# Editing a minibinder against a Pseudomonadaceae head decoration protein

## The starting design

The starting design is a 72-residue minibinder whose two helices lie against a head decoration protein from Pseudomonadaceae.

Target sequence: MSIVNEPTDDWITGSHPYNTALGTLASGTNVAARVPLGQVSATGKFVPWDPAAEDGSQVAVRLSLYPVEAGAGDAEAQMITGGSFNPDLVAWPAGTTSAQKLAAFAGTPIVLQKPV

Starting binder sequence: SEEAAKRMRKLKMIYNQALRDRQTIQNAIQRQQAKIAAENSPELQRQLKNLQKILAHNEAHIASLERKMAAV

Structure prediction before any mutation:
């Protein structure tokens, strides 16, 4: 099955509504769907999650909902802020370890849970 | 069947959120258009184009959900 941007039975793993909100992706790169996003403390803008960062973006706090073009400048984007999602369908950065994935959204309203 | 009803409830939950997202995105587009009307620039036009692409993704998602609900 060739599905792009389809939060279906495989993607959403909870029985409760998920939540979204607009946020600003900082200029730097285009972002695919289902990418973990961190928030830079100094600016309040979102960037791809970087577990090695020290600026606040080392904590994954949102998932991108749709692809967003922020390469040429800041872009406003609808983002997932809460809900239950399949970790196997998250677009993790290359080299993300299993321990990093388990801890990525700790303390946030986003829960990662495989389908039963 | 119970399984069909359960799938329909899940699809409706996702669909209703996608409709709320559409309204949020459309409101953002309207605000961007007002900024452009007040003082247009290439950057404001780029931002509008990006929002319109997001709306297109959202509308495709809604259409996919409508097809899935019709098939339950």
């Amino acid at each position: 099955m060739s599905i792009v941007n389809e939060p279906t039975d495989d993607w959403i793993t909870g029985s409760h509504p998920y939540n979204t909100a607009l946020g600003t992706l900082a200029s730097g790169t285009n972002v695919a769907a289902r990418v973990p996003l961190g928030q830079v403390s100094a600016t309040g803008k979102f960037v791809p999650w970087d577990p090695a960062a020290e600026d606040g973006s080392q904590v994954a706090v949102r998932l991108s909902l749709y692809p967003v073009e922020a390469g040429a400048g800041d872009a406003e984007a609808q983002m997932i802020t809460g809900g239950s999602f399949n970790p196997d369908l998250v677009a993790w950065p290359a080299g993300t370890t299993s321990a990093q994935k388990l801890a990525a959204f700790a303390g946030t309203p986003i829960v990662l849970q495989k389908p039963v | 069947s119970e399984e069909a009803a359960k799938r329909m409830r899940k699809l409706k939950m996702i669909y209703n959120q996608a409709l709320r997202d559409r309204q949020t995105i459309q409101n953002a587009i309207q605000r961007q258009q007002a900024k452009i009307a007040a003082e247009n620039s290439p950057e404001l036009q780029r931002q509008l184009k990006n929002l319109q692409k997001i709306l297109a993704h959202n509308e495709a998602h809604i259409a996919s959900l409508e097809r899935k609900m019709a098939a339950v």

The structures and every stated effect on binding come from computational prediction, not laboratory measurement. Below, residues belong to the binder unless marked as the target's.

On the first helix, Lys10, Met13 and Ile14 cover the target's loop from Ile12 to Tyr18, while Gln17, Asp21 and Thr24 meet strands bearing target Thr20, Leu22 and Gln78. On the second, His57, Asn58 and His61 surround target Tyr66, and Arg46, Asn50 and Lys53 follow the target's loop from Glu69 to Asp74.

Each variant is built on, and compared with, the best design so far, called the working design.

## His57Tyr

His57Tyr leaves predicted binding about the same. Tyrosine rests against target Tyr66 and Pro67 just as histidine does, so either flat ring seems to suit this surface. The starting design remains the working design.

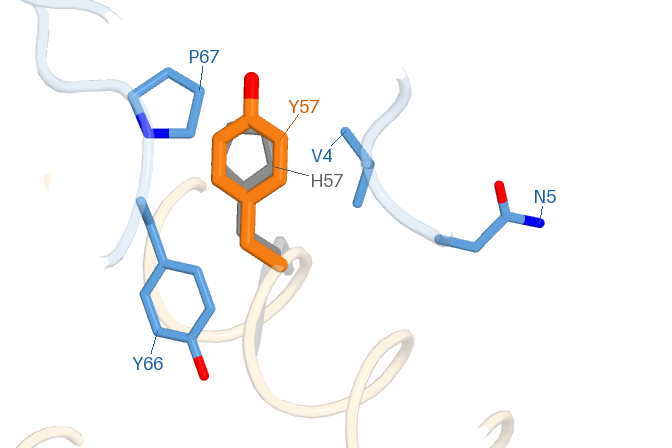
His57Tyr near target Tyr66 and Pro67, with the old side chain gray, the new one orange and target residues blue. Only one of the repeated predictions is pictured each time, with dashes for its possible hydrogen bonds; the text follows the consensus of the predictions, so the two can differ.

## Lys10Phe and Asp21Glu

With Lys10Phe and Asp21Glu, predicted binding is far weaker. Phe10 touches target Thr8 and Ile12 but cannot make lysine's hydrogen bonds to the backbone of target Asp9 and Ile12. The longer Glu21 trades hydrogen bonds with target Thr20 and Gln78 for ones with target Tyr18 and Tyr66, and Gln17 loses its bond to target Thr20. Either disruption could be responsible, and both edits are dropped.

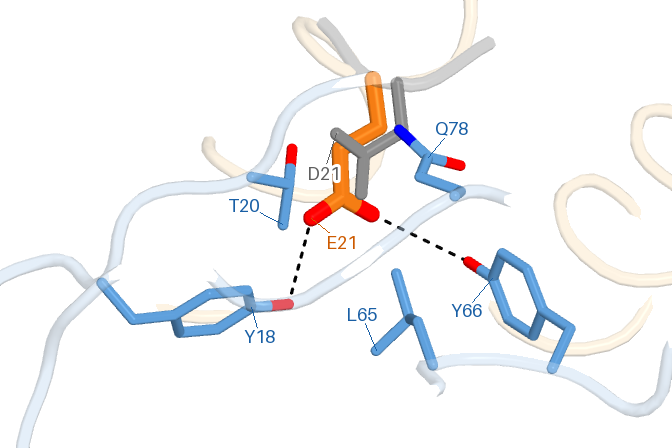
Asp21Glu among target Tyr18, Thr20, Tyr66 and Gln78.

## Lys68Gly

The Lys68Gly variant scores about level with the working design and is not adopted. Glycine gives up the salt bridge to target Glu6 and makes no steady contact. That charge pair apparently adds little, as is common where water competes for the charges.

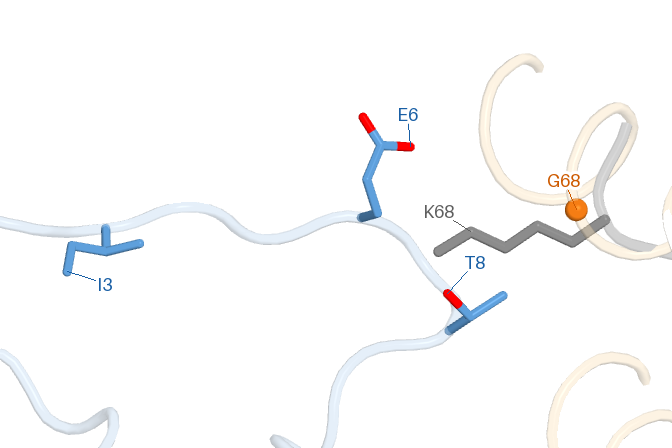
Lys68Gly beside target Glu6 and Thr8.

## Asp21Leu and Lys68Met

Together, Asp21Leu and Lys68Met make a poorer predicted binder and are set aside. Leu21 lies against target Thr20, Leu65 and Gln78 without aspartate's hydrogen bonds, and Gln17 again loses its bond to target Thr20. Met68 only grazes the target. Since losing the salt bridge at 68 is tolerated, suspicion falls on position 21, though that edit is not tested alone.

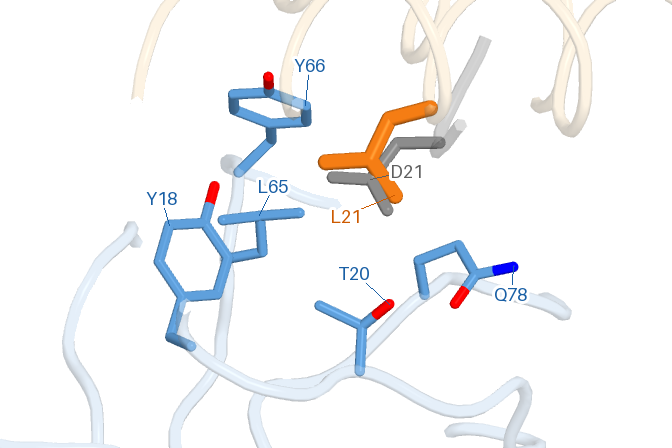
Asp21Leu near target Thr20, Leu65 and Gln78.

## Asn50Arg and His57Met

Asn50Arg with His57Met is predicted to impair binding greatly, so neither is kept. Asn50 hydrogen-bonds to the backbone of target Glu69, whereas Arg50 reaches that of target Asp74, and Arg46 loses its own bond there. The arginines may be competing for one site. Met57 retains contact with target Tyr66 and Pro67, but His61 loses its hydrogen bond to that tyrosine, so either edit may contribute.

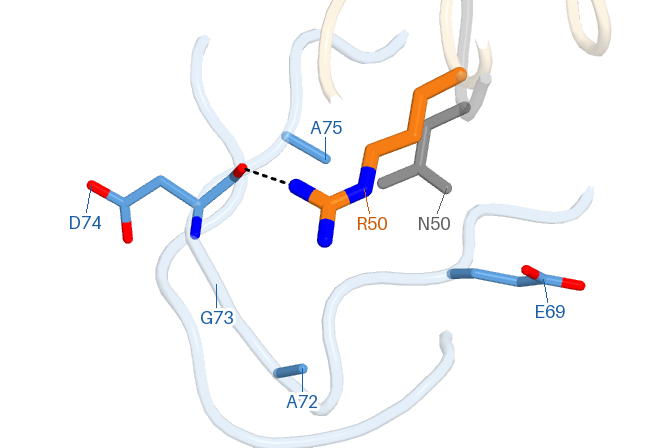
Asn50Arg along the target's Glu69, Asp74 and Ala75.

## Gln17Phe

Gln17Phe scores below the working design and is discarded. Glutamine both leans on target Tyr18 and hydrogen-bonds to target Thr20. Phenylalanine touches target Pro17 and Tyr18 but cannot form that bond, and Met13 loses contact with target His16 and Pro17. The ring seems to cost both a polar link and its neighbor's fit.

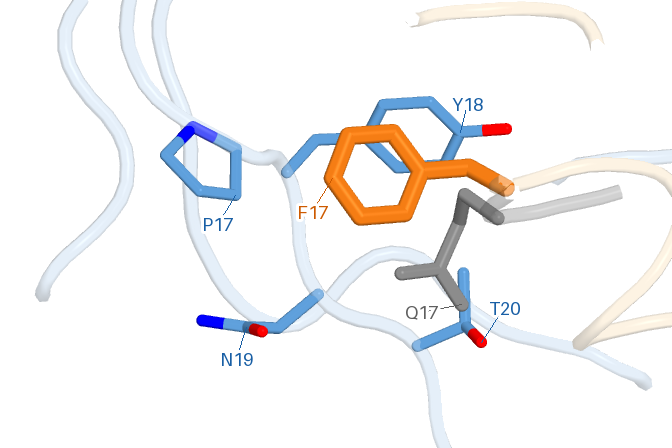
Gln17Phe beside target Pro17, Tyr18 and Thr20.

## Arg31Pro

Predicted binding is essentially unchanged by Arg31Pro, which is not carried forward. Arginine only brushes target Leu22, and proline has no steady contact. Proline often disrupts helices, but this position appears to tolerate it.

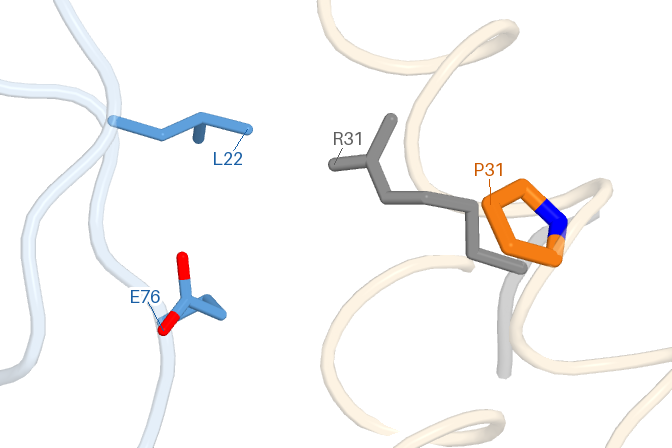
Arg31Pro with target Leu22 and Glu76.

## Ile14Trp and Lys68Glu

Ile14Trp plus Lys68Glu gives weaker predicted binding, and the pair is dropped. Trp14 keeps isoleucine's contacts with target Thr8, Ile12 and Tyr18 and adds target Trp11, but Lys10 no longer rests against target Ile12. Glu68 exchanges the salt bridge for hydrogen bonds to target Thr8. Crowding at 14, or a negative charge near target Glu6, could outweigh the added contacts.

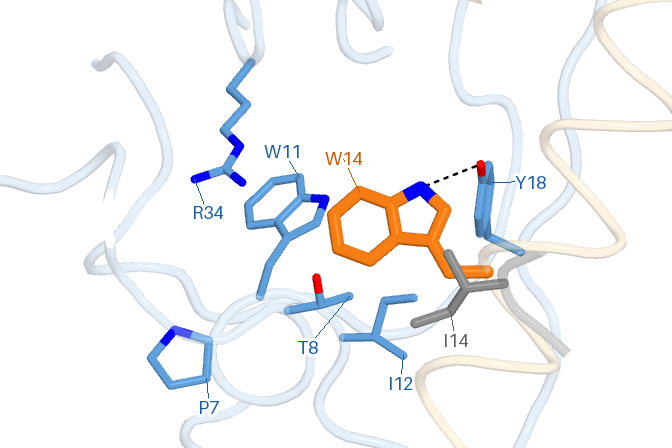
Ile14Trp among target Thr8, Trp11, Ile12 and Tyr18.

## Arg31Phe

Arg31Phe is a much poorer predicted binder and is rejected. Phenylalanine finds no steady partner, the binder shifts on the target, and Lys53 stops lying against target Glu69. The proline variant loses that same contact without penalty, so the contacts do not explain this result.

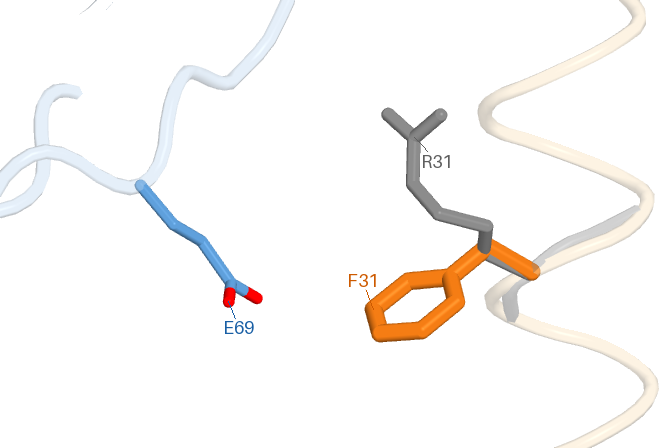
Arg31Phe and target Glu69, with the old binder laid onto the new pose.

## His61Phe

On its own, His61Phe makes little difference to predicted binding, and the working design stays as it is. Histidine touches and hydrogen-bonds to target Tyr66, while phenylalanine merely skims target Tyr18 and Tyr66. The hydrogen bond therefore looks dispensable.

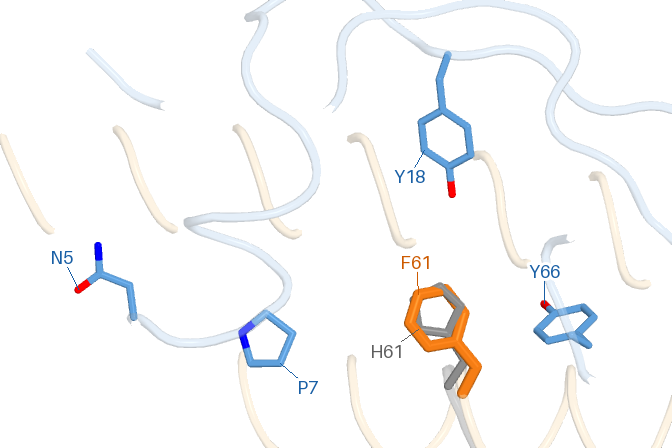
His61Phe near target Tyr18 and Tyr66.

## Gln17Glu and Glu43Ile

Combining Gln17Glu with Glu43Ile is predicted to impair binding severely, and both are abandoned. The variant cannot be placed reliably on the target, so its contacts are unknown. Beforehand, Glu43 hardly reaches target Asp74, while Gln17 engages target Tyr18 and Thr20. An acid next to Asp21 might be unfavorable, but the effects cannot be separated.

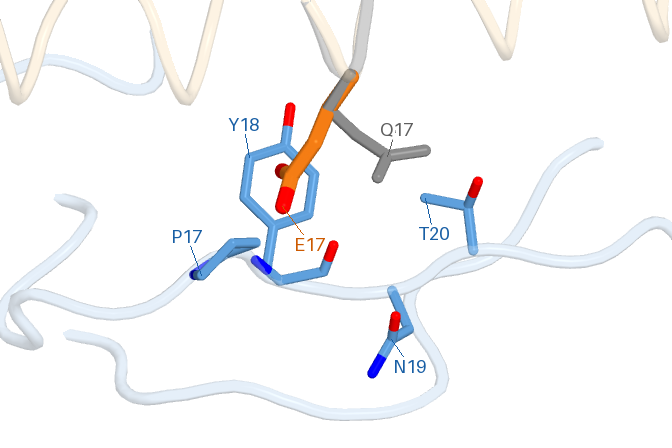
Gln17Glu near target Tyr18 and Thr20, with the variant laid onto the earlier design's pose.

## His61Ile and Lys68Leu

The variant with His61Ile and Lys68Leu scores below the working design and is not retained. Ile61 has only glancing contact with target Tyr66, and Leu68 swaps the salt bridge for contact with target Pro7 and Thr8. Other variants shed these polar bonds without a predicted cost, so the new shapes may matter more, perhaps through isoleucine's branching close to the helix backbone.

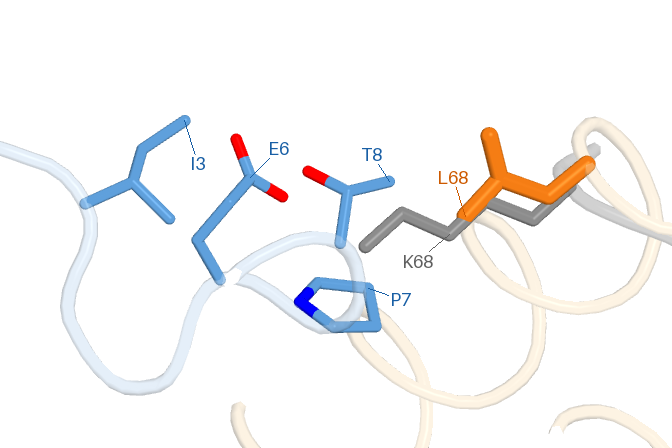
Lys68Leu near target Glu6, Pro7 and Thr8.

## Thr24Gln and His61Phe

With Thr24Gln and His61Phe, predicted binding is stronger, and this variant becomes the working design. Thr24 rests against target Leu22 and Gln78, whereas the longer Gln24 hydrogen-bonds to target Gln78, as Asp21 gives up its own bond there. Ile25 also comes to touch target Gln78. Phe61 again only skims target Tyr18 and Tyr66. Because His61Phe alone is neutral, the gain probably comes from Gln24, by itself or in combination with Phe61.

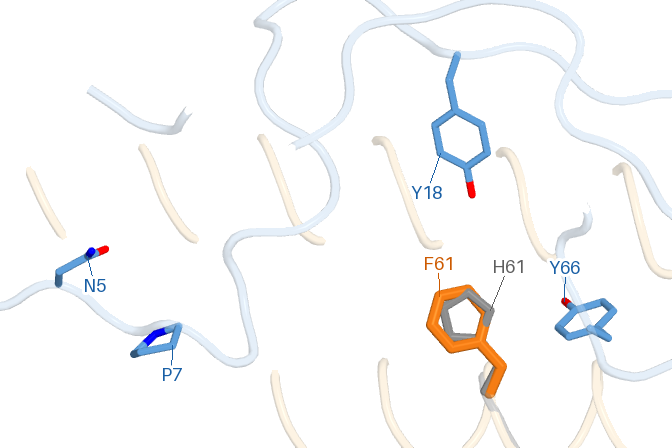
His61Phe with target Tyr18 and Tyr66.

## Arg7Lys

Arg7Lys neither improves nor impairs predicted binding appreciably, so arginine stays. Lysine keeps the positive charge but loses the salt bridge to target Asp9, suggesting that this pairing also contributes little.

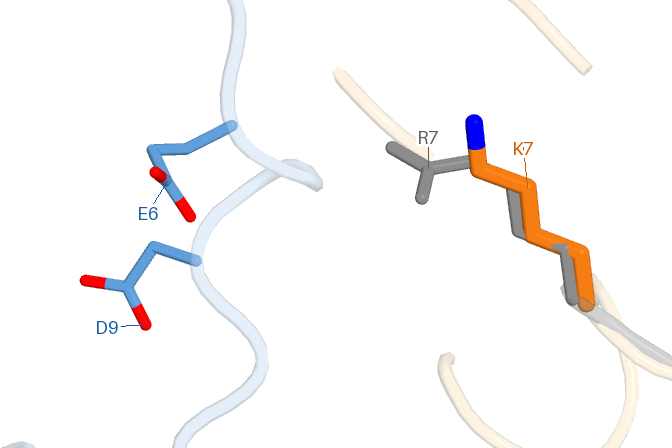
Arg7Lys near target Glu6 and Asp9.

## Asp21Asn and Asn50Glu

Asp21Asn together with Asn50Glu scores far below the working design and is dropped. The binder adopts a different pose, although Asn21 still hydrogen-bonds to target Thr20. Asn50, which in the working design's model bonds to the backbone of target Glu76, becomes a glutamate that just grazes target Arg34. Repulsion from the target's acidic Glu69, Asp74 and Glu76 is plausible, but neither edit is isolated.

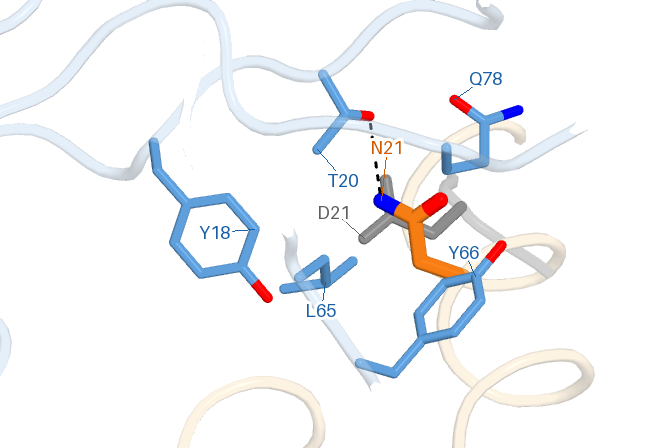
Asp21Asn near target Thr20, Leu65 and Gln78.

## Ile54Leu

Ile54Leu is predicted to improve binding and joins the working design. Isoleucine sits only loosely by target Tyr66, Glu76 and Ala77, while leucine settles against target Tyr66 and Gln78. The side chains are the same size, so branching farther from the backbone probably gives the better fit. Gln24 also gains contact with target Leu22, and Lys68 with target Glu6 and Thr8.

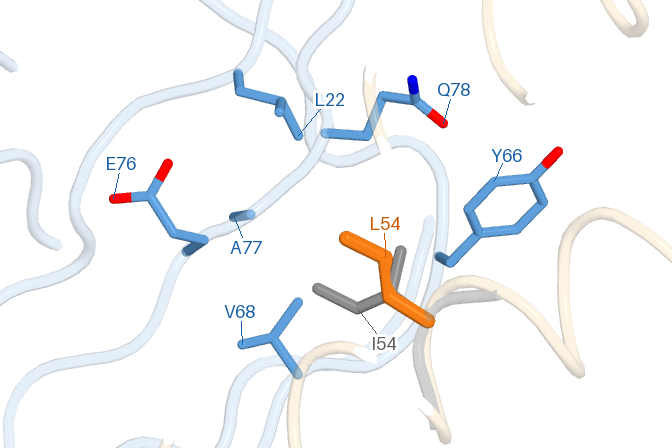
Ile54Leu among target Tyr66, Glu76, Ala77 and Gln78.

## The final design

The best design overall carries Thr24Gln, Ile54Leu and His61Phe. It is a better predicted binder than the start, with a confidently modelled interface in which Phe61 now rests against target Thr8.

Final binder sequence: SEEAAKRMRKLKMIYNQALRDRQQIQNAIQRQQAKIAAENSPELQRQLKNLQKLLAHNEAFIASLERKMAAV

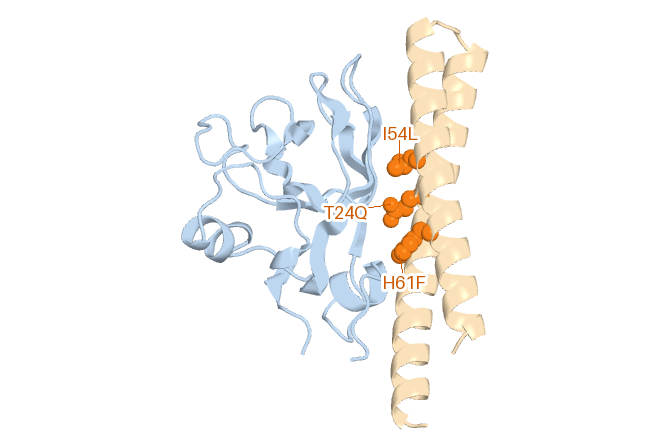
The final complex, with the target pale blue, the binder pale orange and side chains that differ from the start as orange spheres.

## What this target wants from a binder

The predictions favor polar side chains facing target Thr20 and Gln78, supplied by Gln17, Asp21 and Gln24. Around target Tyr66 they favor leucine at 54 and accept histidine or tyrosine at 57, alongside the untested hydrogen bond from Asn58. Lys10, Met13 and Ile14 cover the target's loop around Ile12, and Arg46 and Asn50 bond to the backbone of its acidic loop. The salt bridges from positions 7 and 68 appear optional, and position 61 accepts histidine or phenylalanine.

The predictions argue against phenylalanine at 17 or 31. Replacing Lys10, Ile14, Asp21 or Asn50 also warrants caution, though that evidence comes only from paired edits. Extra bulk does not reliably help: the better predicted binders preserve hydrogen bonding to the target's strands and refine the fit beside it.